# Reading a nanobody's interface with a dihydroorotate dehydrogenase domain

The target, a dihydroorotate dehydrogenase catalytic domain-containing protein from a Thermoleophilia bacterium: MSGISVAKSLELHLLQPLVTREEVQAACRRAADAHLASVCVWPVHVRLAAEVLAGSDTRIRAAIGFPYGQDHVDVRVAACDRAIDDGAHELAVMLDQSLVGPRALVGELDRLLGHAWWSSLSSARGRGELTIVLETTMMNPETLTPALERLRESPAGFLQTGSGHQPRAVTEQHVRELRELLPHDIAIIAVGGIATYADAETMLAAGAVRVGSGTAVGIVDQERHAREIRHGST

The starting binder, a nanobody (VHH): EVQLQESGGGLVQAGGSLRLSCAASGSISSYFAMGWYRQAPGKQREVVAVIINSGITYYVDSVKGRFTISRDNAKNTVYLQMNSLKPEDTAVYYCNVMHRLASLGDEWGKGTLVTVSS

The two are predicted to dock like this:
Amino acid sequence: MSGISVAKSLELHLLQPLVTREEVQAACRRAADAHLASVCVWPVHVRLAAEVLAGSDTRIRAAIGFPYGQDHVDVRVAACDRAIDDGAHELAVMLDQSLVGPRALVGELDRLLGHAWWSSLSSARGRGELTIVLETTMMNPETLTPALERLRESPAGFLQTGSGHQPRAVTEQHVRELRELLPHDIAIIAVGGIATYADAETMLAAGAVRVGSGTAVGIVDQERHAREIRHGST
Amino acid sequence: EVQLQESGGGLVQAGGSLRLSCAASGSISSYFAMGWYRQAPGKQREVVAVIINSGITYYVDSVKGRFTISRDNAKNTVYLQMNSLKPEDTAVYYCNVMHRLASLGDEWGKGTLVTVSS
């Protein structure tokens, strides 16, 4: 981490309930200028983000079934297909939070995530990253541990700690616990209450590979300021 | 990173069968998935069949019931059994191995030609 910019570990989440198209456009330009890993947008904004980010190395993540995963599986399946067609590089798929425990997730994992992964293999852009989203900070250990074990059968390469719509912030300790429980080849995206460069660095040190925040551009600015103070305050 | 070599392609009459093999230079058990893709002349490469590390398989609709993907980890080999072949199955067939994370990159074979005559 030291000496490498945090920007390629950051996602800008543009998931405010009333975010406007003009706000999405402006934020995507700022994300590209900051060289963020990705922007995460509502499905209806994917094509808009693709237009703005053409030629940029910042990727587009579509938020499928946010915030609670409580549309029918077939609806979320169709949303995955449409997001890929509209230009998404990655899918963040919210699982139905009213269904907890490993047996209850079988339909979600088989029908929804299997389809989304298979569809991404057929994408003209090549296969992209698939993320499972669960509200892990709100789950009891007795429910969480079996659910994470069931994820071994999932094709998703990322687990995201929440939609960003729950009040409980993710903690360093929670990320460390997830890292211990998850298969080594599933990476963690930390989301929830992360606002500052210090917050982001803490989550990355705990074992997250990415950090999602509504203030991700500001986090890059804080890093640059801190580096200027260390190296260039003359 | 492993090197992949396909074999078993050739000319076959419609309704016939072929078995493709994909031999890896090293262990394939550490990859999440192994797959077969095909590219017909003038078309984009398409996924045909995938097997993941748990043994679950996926197929494109046009080959379901006719093609079977399998693997032998002891031999570091992935197979595609192709039955009831149709002229539209004519393509170069490529195998690959896939990490769970797409960003780590996939390893691809060089391809083997399958021609199905009517």

The site on the target includes a helical patch (G114, W117, W118, L121), a loop carrying R127, G128 and E129, and a stretch from R152 to F158 that lies near D185 and A187. Residues are numbered sequentially along each chain, without an antibody numbering scheme. Every structure and binding outcome here comes from computation, and nothing has been measured.

Each mutant is made from, and compared with, the best design so far. Replacements always refer to binder residues.

## CDR2 and the middle of CDR3

What does Y59→D + R100→K do? In CDR2, Y59 only grazes target W118. In CDR3, R100 forms a salt bridge with target D185, hydrogen-bonds to the backbone of R152 and S154, and lies against A156, G157 and I186.

Result: The pair is predicted to improve binding, and both replacements are carried forward. D59 still just brushes W118. K100 keeps the salt bridge and backbone bonds, trading G157 and I186 for P155. Lysine's positive charge seems to serve this site well, but neither replacement can be credited separately.

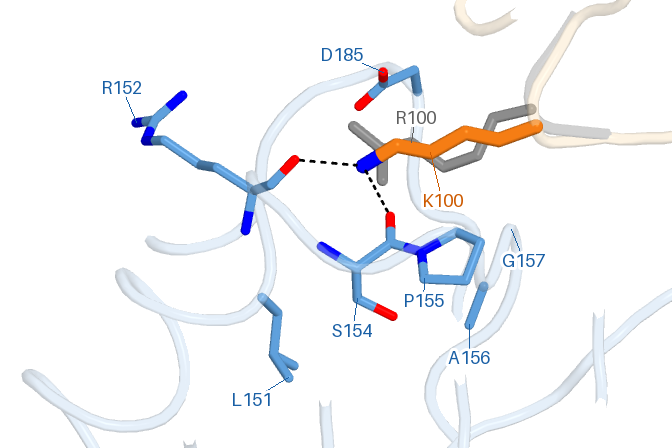
R100→K near target R152, S154 and D185, with the old side chain gray, the new one orange and target residues blue. Only one of the repeated predictions is pictured each time, with dashes for its possible hydrogen bonds; the discussion ignores those that don't recur across predictions.

How does L101→Y fare? This CDR3 leucine rests against target G157, F158 and A187.

Result: The mutant is predicted to impair binding severely. Y101 hydrogen-bonds to the backbone of G157 and D185 but leaves F158 and A187. Binder K100 loses its bond to R152, A102 its contact with G128, and S103 its side-chain bond to E129. The larger ring probably disturbs the surrounding loop.

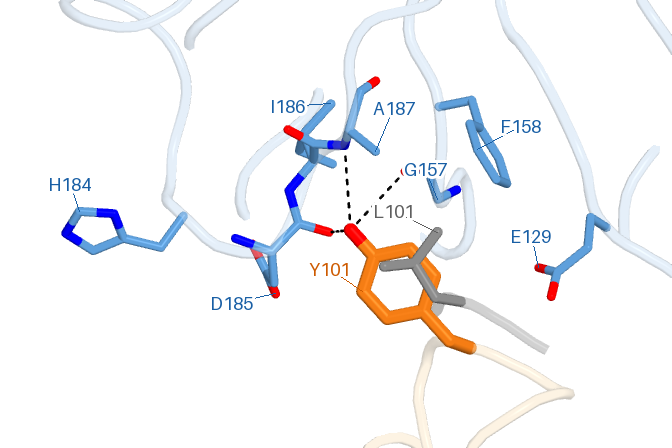
L101→Y beside target G157, F158, D185 and A187.

What follows from V50→K + Y58→W? Both CDR2 residues touch target W117 and W118, and Y58 also reaches G114.

Result: Binding is predicted to be greatly impaired, and the mutant has no reliable placement on the target. Burying a charge among the tryptophans could be costly, as could fitting in a larger ring. Their effects cannot be separated here.

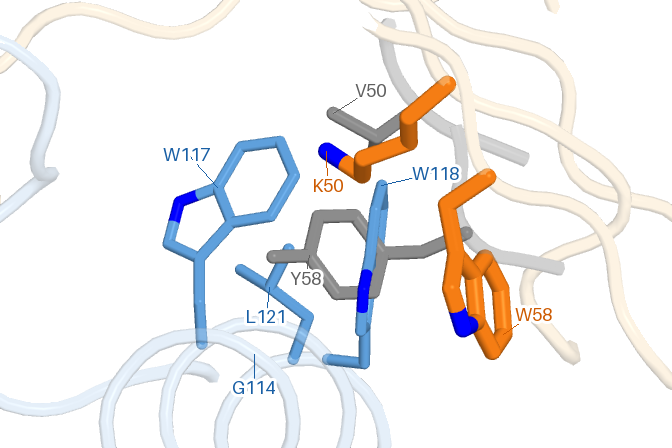
V50→K + Y58→W at target G114, W117, W118 and L121.

What about D59→Y + A102→G? D59 skims target W118. In CDR3, A102 touches target R127 and G128, and its backbone hydrogen-bonds to E129.

Result: This combination is predicted to impair binding sharply, leaving the docking uncertain. Glycine removes a methyl group and allows more backbone motion, which may loosen the loop. The starting design accommodates Y59, so suspicion falls on G102, though it is not tested alone.

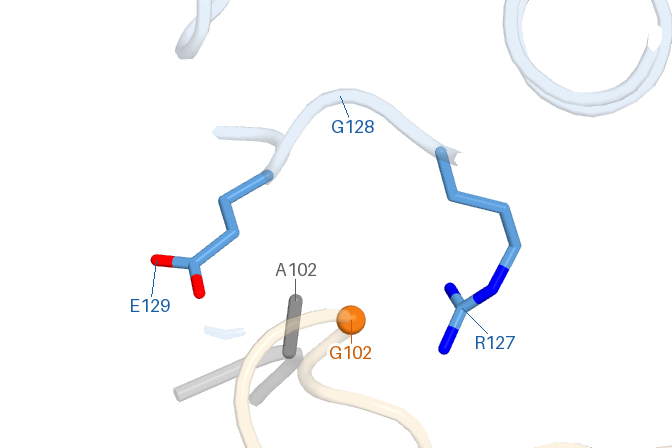
A102→G next to target R127, G128 and E129.

How does D59→Y + L101→H compare? D59 has only its slight contact with target W118, while L101 covers G157, F158 and A187.

Result: These replacements are predicted to impair binding. Y59 makes no consistent contact. H101 keeps G157 and F158, loses A187, and hydrogen-bonds to E129 and the backbone of G157 and D185. A polar ring may suit this spot less than leucine despite the added bonds, although position 59 could share the blame.

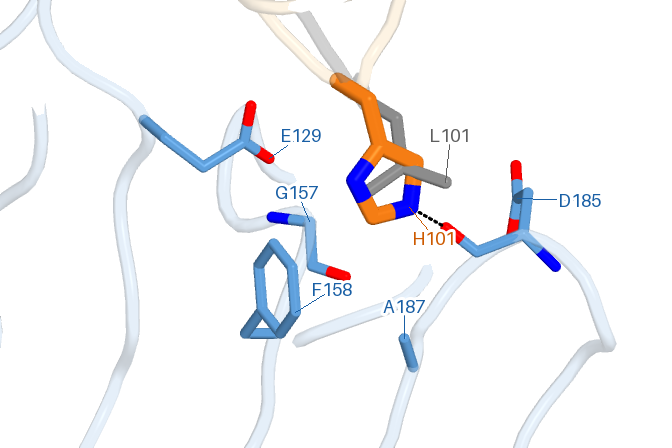
L101→H among target E129, G157, F158, D185 and A187.

What happens with Y58→I + L101→Y? Y58 spans target G114, W117 and W118, and L101 meets G157, F158 and A187.

Result: The mutant is predicted to impair binding heavily. I58 touches only W118. Y101 keeps leucine's partners this time, adding E129 and a bond to the D185 backbone, but binder A102 again loses G128 and S103 its side-chain bond to E129. L101→Y is very costly by itself, so the effect of I58 is unclear.

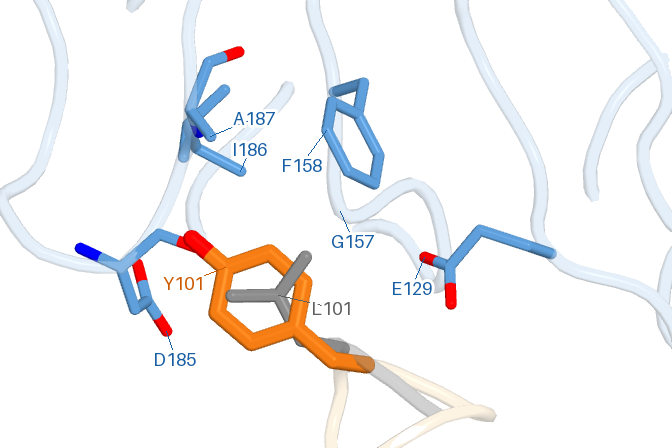
L101→Y with target E129, G157, F158, D185 and A187.

## The polar contacts of CDR3, and CDR1

What is the effect of H99→D + D106→R? Both CDR3 residues engage target R127, H99 through a backbone hydrogen bond and D106 through a salt bridge.

Result: Binding is predicted to be badly impaired, and no dependable arrangement of the complex emerges. R106 would face R127 with a like charge, a plausible cause. An aspartate at 99 could in principle keep the backbone bond, but its own effect is unknown.

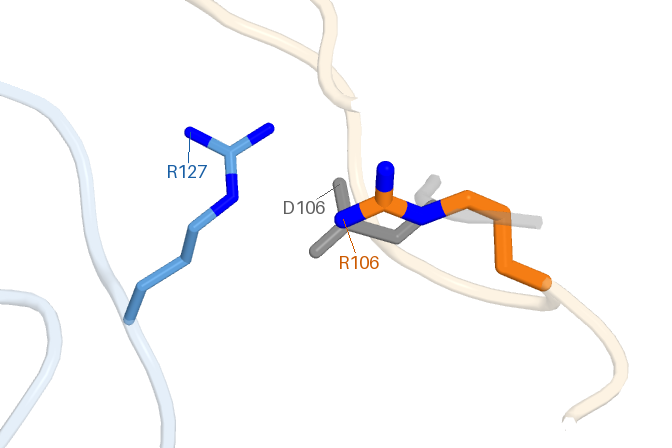
D106→R near target R127, with the mutant overlaid on the earlier design's pose.

What does K100→N do? K100 pairs with target D185, bonds to the backbone of R152 and S154, and touches P155 and A156.

Result: This replacement alone is predicted to impair binding drastically, and the binder's position becomes uncertain. Asparagine can donate hydrogen bonds, but it is short and neutral. The site probably needs the reach and positive charge that lysine and arginine share.

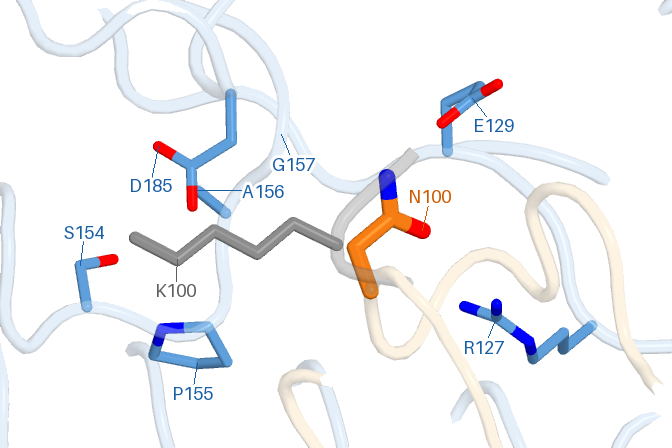
K100→N near target S154, P155, A156 and D185, overlaid on the earlier design's pose.

How does F32→V + D59→Q fare? In CDR1, F32 lies against target W117, S154 and P155, while D59 sits at the fringe of W118.

Result: The pair is predicted to impair binding. V32 retains only P155, and Q59 remains marginal. In the binder's framework, V60 gains W118 and V47 loses L121. Valine seems too small to span the helix and loop as phenylalanine does, though Q59 may contribute.

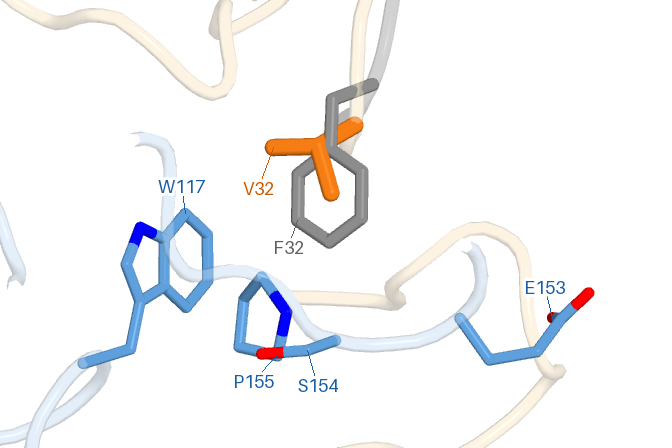
F32→V beside target W117, S154 and P155.

What comes of M98→V + S103→D? In CDR3, M98 touches target W117 and R127. S103 hydrogen-bonds to target E129 through both its backbone and its side chain.

Result: Together they are predicted to impair binding severely, with no trustworthy binding geometry. Aspartate would put a negative charge beside E129, and valine lacks methionine's reach. Either could be responsible.

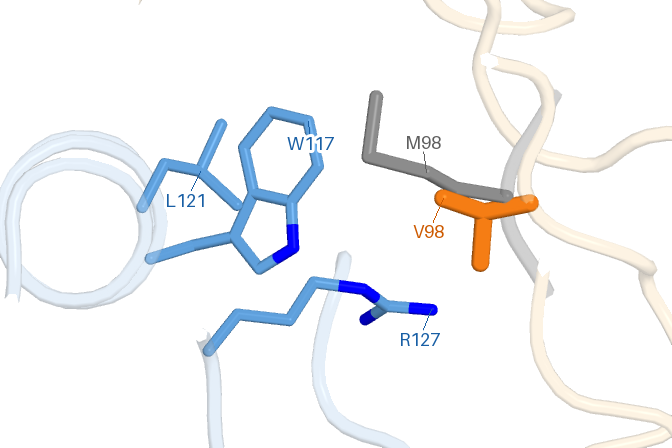
M98→V near target W117, L121 and R127, overlaid on the earlier design's pose.

What about F32→L + D106→L? F32 contacts target W117, S154 and P155, and D106 forms the salt bridge with R127.

Result: Binding is predicted to be strongly impaired, and the complex cannot be modelled with confidence. L106 cannot pair with R127, while L32 stays hydrophobic but lacks a flat aromatic face. Both losses may matter.

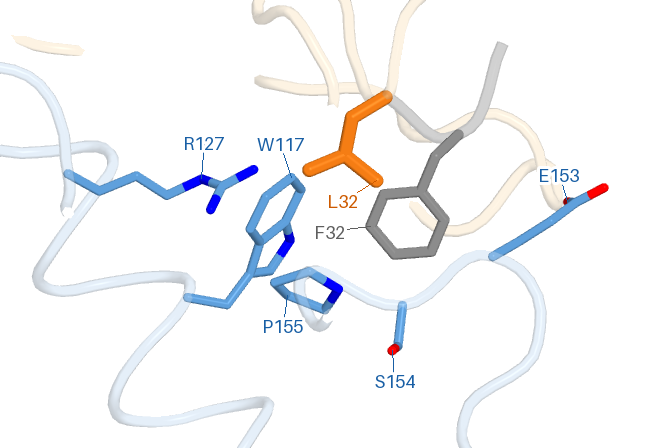
F32→L near target W117, S154 and P155.

## The tryptophan patch and neighbouring loops

What does I52→A do? This CDR2 isoleucine touches only target W117.

Result: The replacement is predicted to impair binding greatly, leaving no convincing docked structure. Alanine probably uncovers part of the tryptophan ring, and may also give the binder's own loop less support. A residue with a single partner can still matter a great deal.

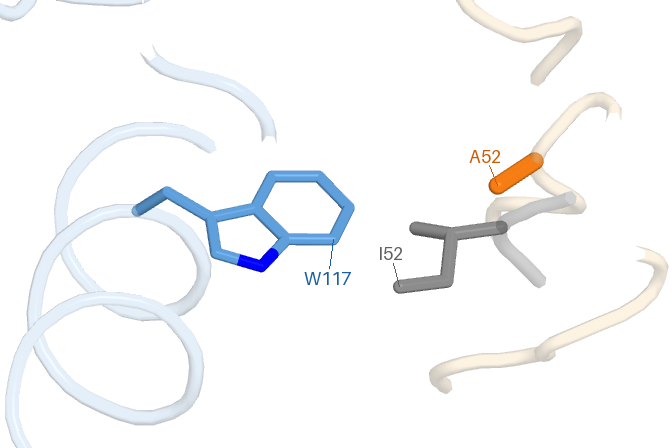
I52→A next to target W117.

How does Y58→R compare? The tyrosine lies across target G114, W117 and W118.

Result: This mutant is predicted to leave binding about the same, and it is not carried forward. R58 touches only W118. Arginine's long chain and flat, charged tip can sit well against a tryptophan, which may offset the lost contacts, but the contacts alone do not explain the tie.

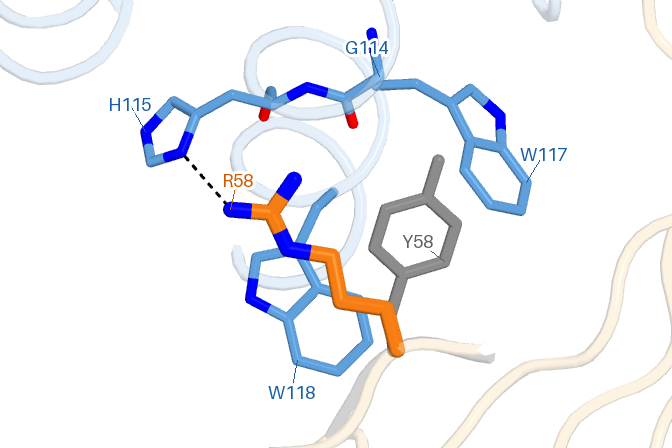
Y58→R beside target G114, W117 and W118.

What happens with L101→F? Leucine's partners on the target are G157, F158 and A187.

Result: Although it stays hydrophobic, this replacement is predicted to impair binding sharply. F101 keeps G157 and F158 but loses A187, and binder K100 shifts a backbone bond from target R152 to A156. Taken with the tyrosine and histidine mutants, this suggests that a rigid ring fits here less well than a branched aliphatic chain.

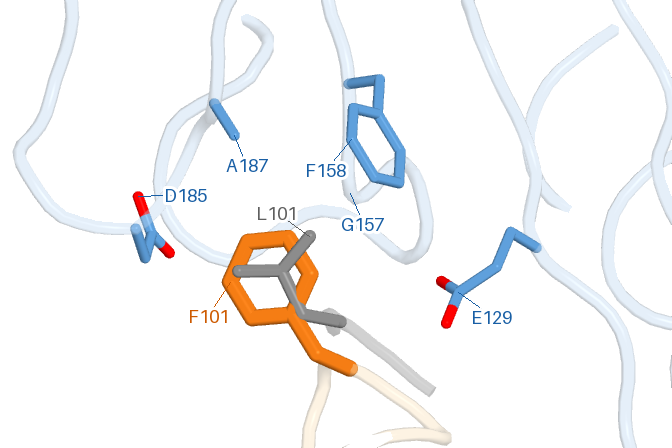
L101→F among target G157, F158 and A187.

What follows from D106→E? The aspartate forms a salt bridge with target R127.

Result: Binding is predicted to be severely impaired, and the model no longer places the binder reliably. Glutamate keeps the negative charge, so charge alone is not enough. Its extra methylene may misalign the salt bridge or alter the shape of CDR3.

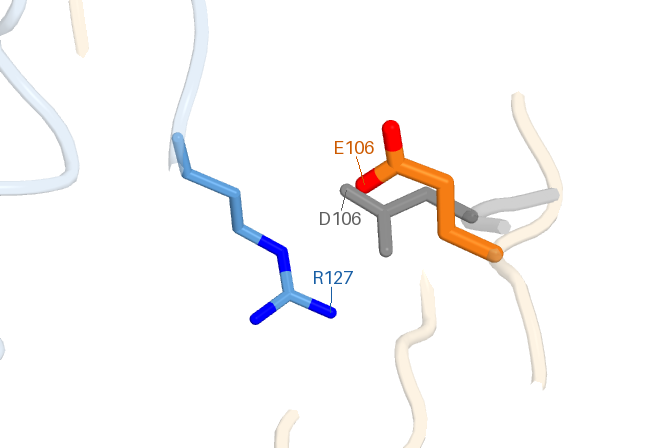
D106→E near target R127, overlaid on the earlier design's pose.

How does V50→A fare? V50 sits in CDR2 against target W117 and W118.

Result: The replacement is predicted to improve binding, and it is carried forward. A50 still touches both tryptophans, while binder V60 gains W118 and M98 gains L121. The smaller side chain may let the target helix settle closer. That would also fit the poor showing of the mutant with lysine here.

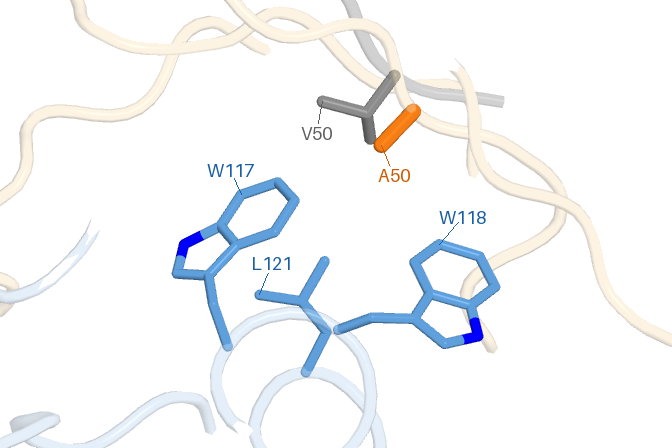
V50→A at target W117, W118 and L121.

What does F32→D + K100→R do? F32 now touches target W117 and P155. K100 pairs with D185, bonds to the backbone of R152 and S154, and contacts P155 and A156.

Result: The pair is predicted to impair binding heavily. D32 gives up the ring's contacts and brings a negative charge close to target D185. R100 keeps the salt bridge and backbone bonds, adding a bond to A156. Binder V60 loses W118, M98 loses L121, and A102 loses G128. Since the starting design accommodates R100, D32 is the likelier cause, though it is not isolated.

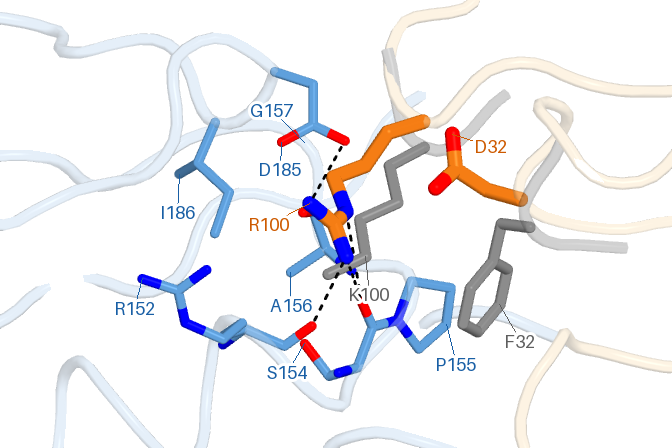
F32→D + K100→R near target R152, S154, P155 and D185.

## What this target wants

The best design overall carries V50→A + Y59→D + R100→K. It is predicted to improve binding over the start, and its interface is modelled with confidence.

Its sequence: EVQLQESGGGLVQAGGSLRLSCAASGSISSYFAMGWYRQAPGKQREVVAAIINSGITYDVDSVKGRFTISRDNAKNTVYLQMNSLKPEDTAVYYCNVMHKLASLGDEWGKGTLVTVSS

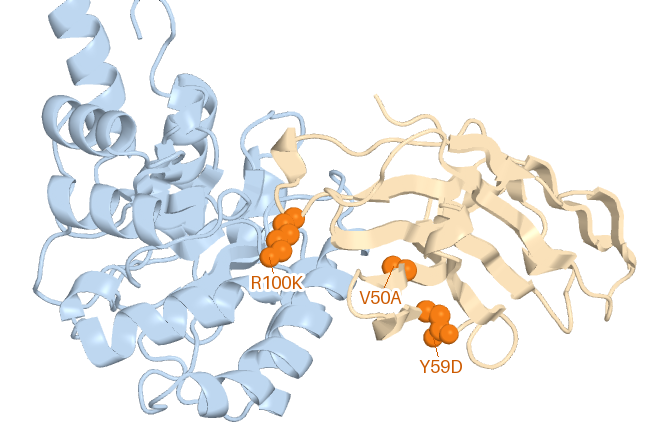
The whole final complex, with the target pale blue, the binder pale orange and side chains that differ from the start as orange spheres.

Around target W117, W118 and L121, the predictions favor a closely fitted hydrophobic surface. Size matters position by position: binder 50 does better with alanine than valine, whereas 52 needs more bulk than alanine offers. Phenylalanine appears preferable at 32, though all its replacements come paired with others. Position 58 accepts tyrosine or arginine, and 59 makes little direct contact.

In CDR3, the predictions favor a long, positive side chain at 100 for target D185 and the nearby backbone, leucine at 101 against F158 and A187, and aspartate specifically at 106 for R127. On weaker evidence from paired replacements, they also favor keeping M98 and H99 by R127, and A102 and S103 along E129.

The changes to avoid, by these predictions, are rings at 101, a short neutral residue at 100 and even a modest lengthening at 106. Like charges facing R127, E129 or D185 also look risky, and extra hydrogen bonds do not seem to make up for a poorer fit.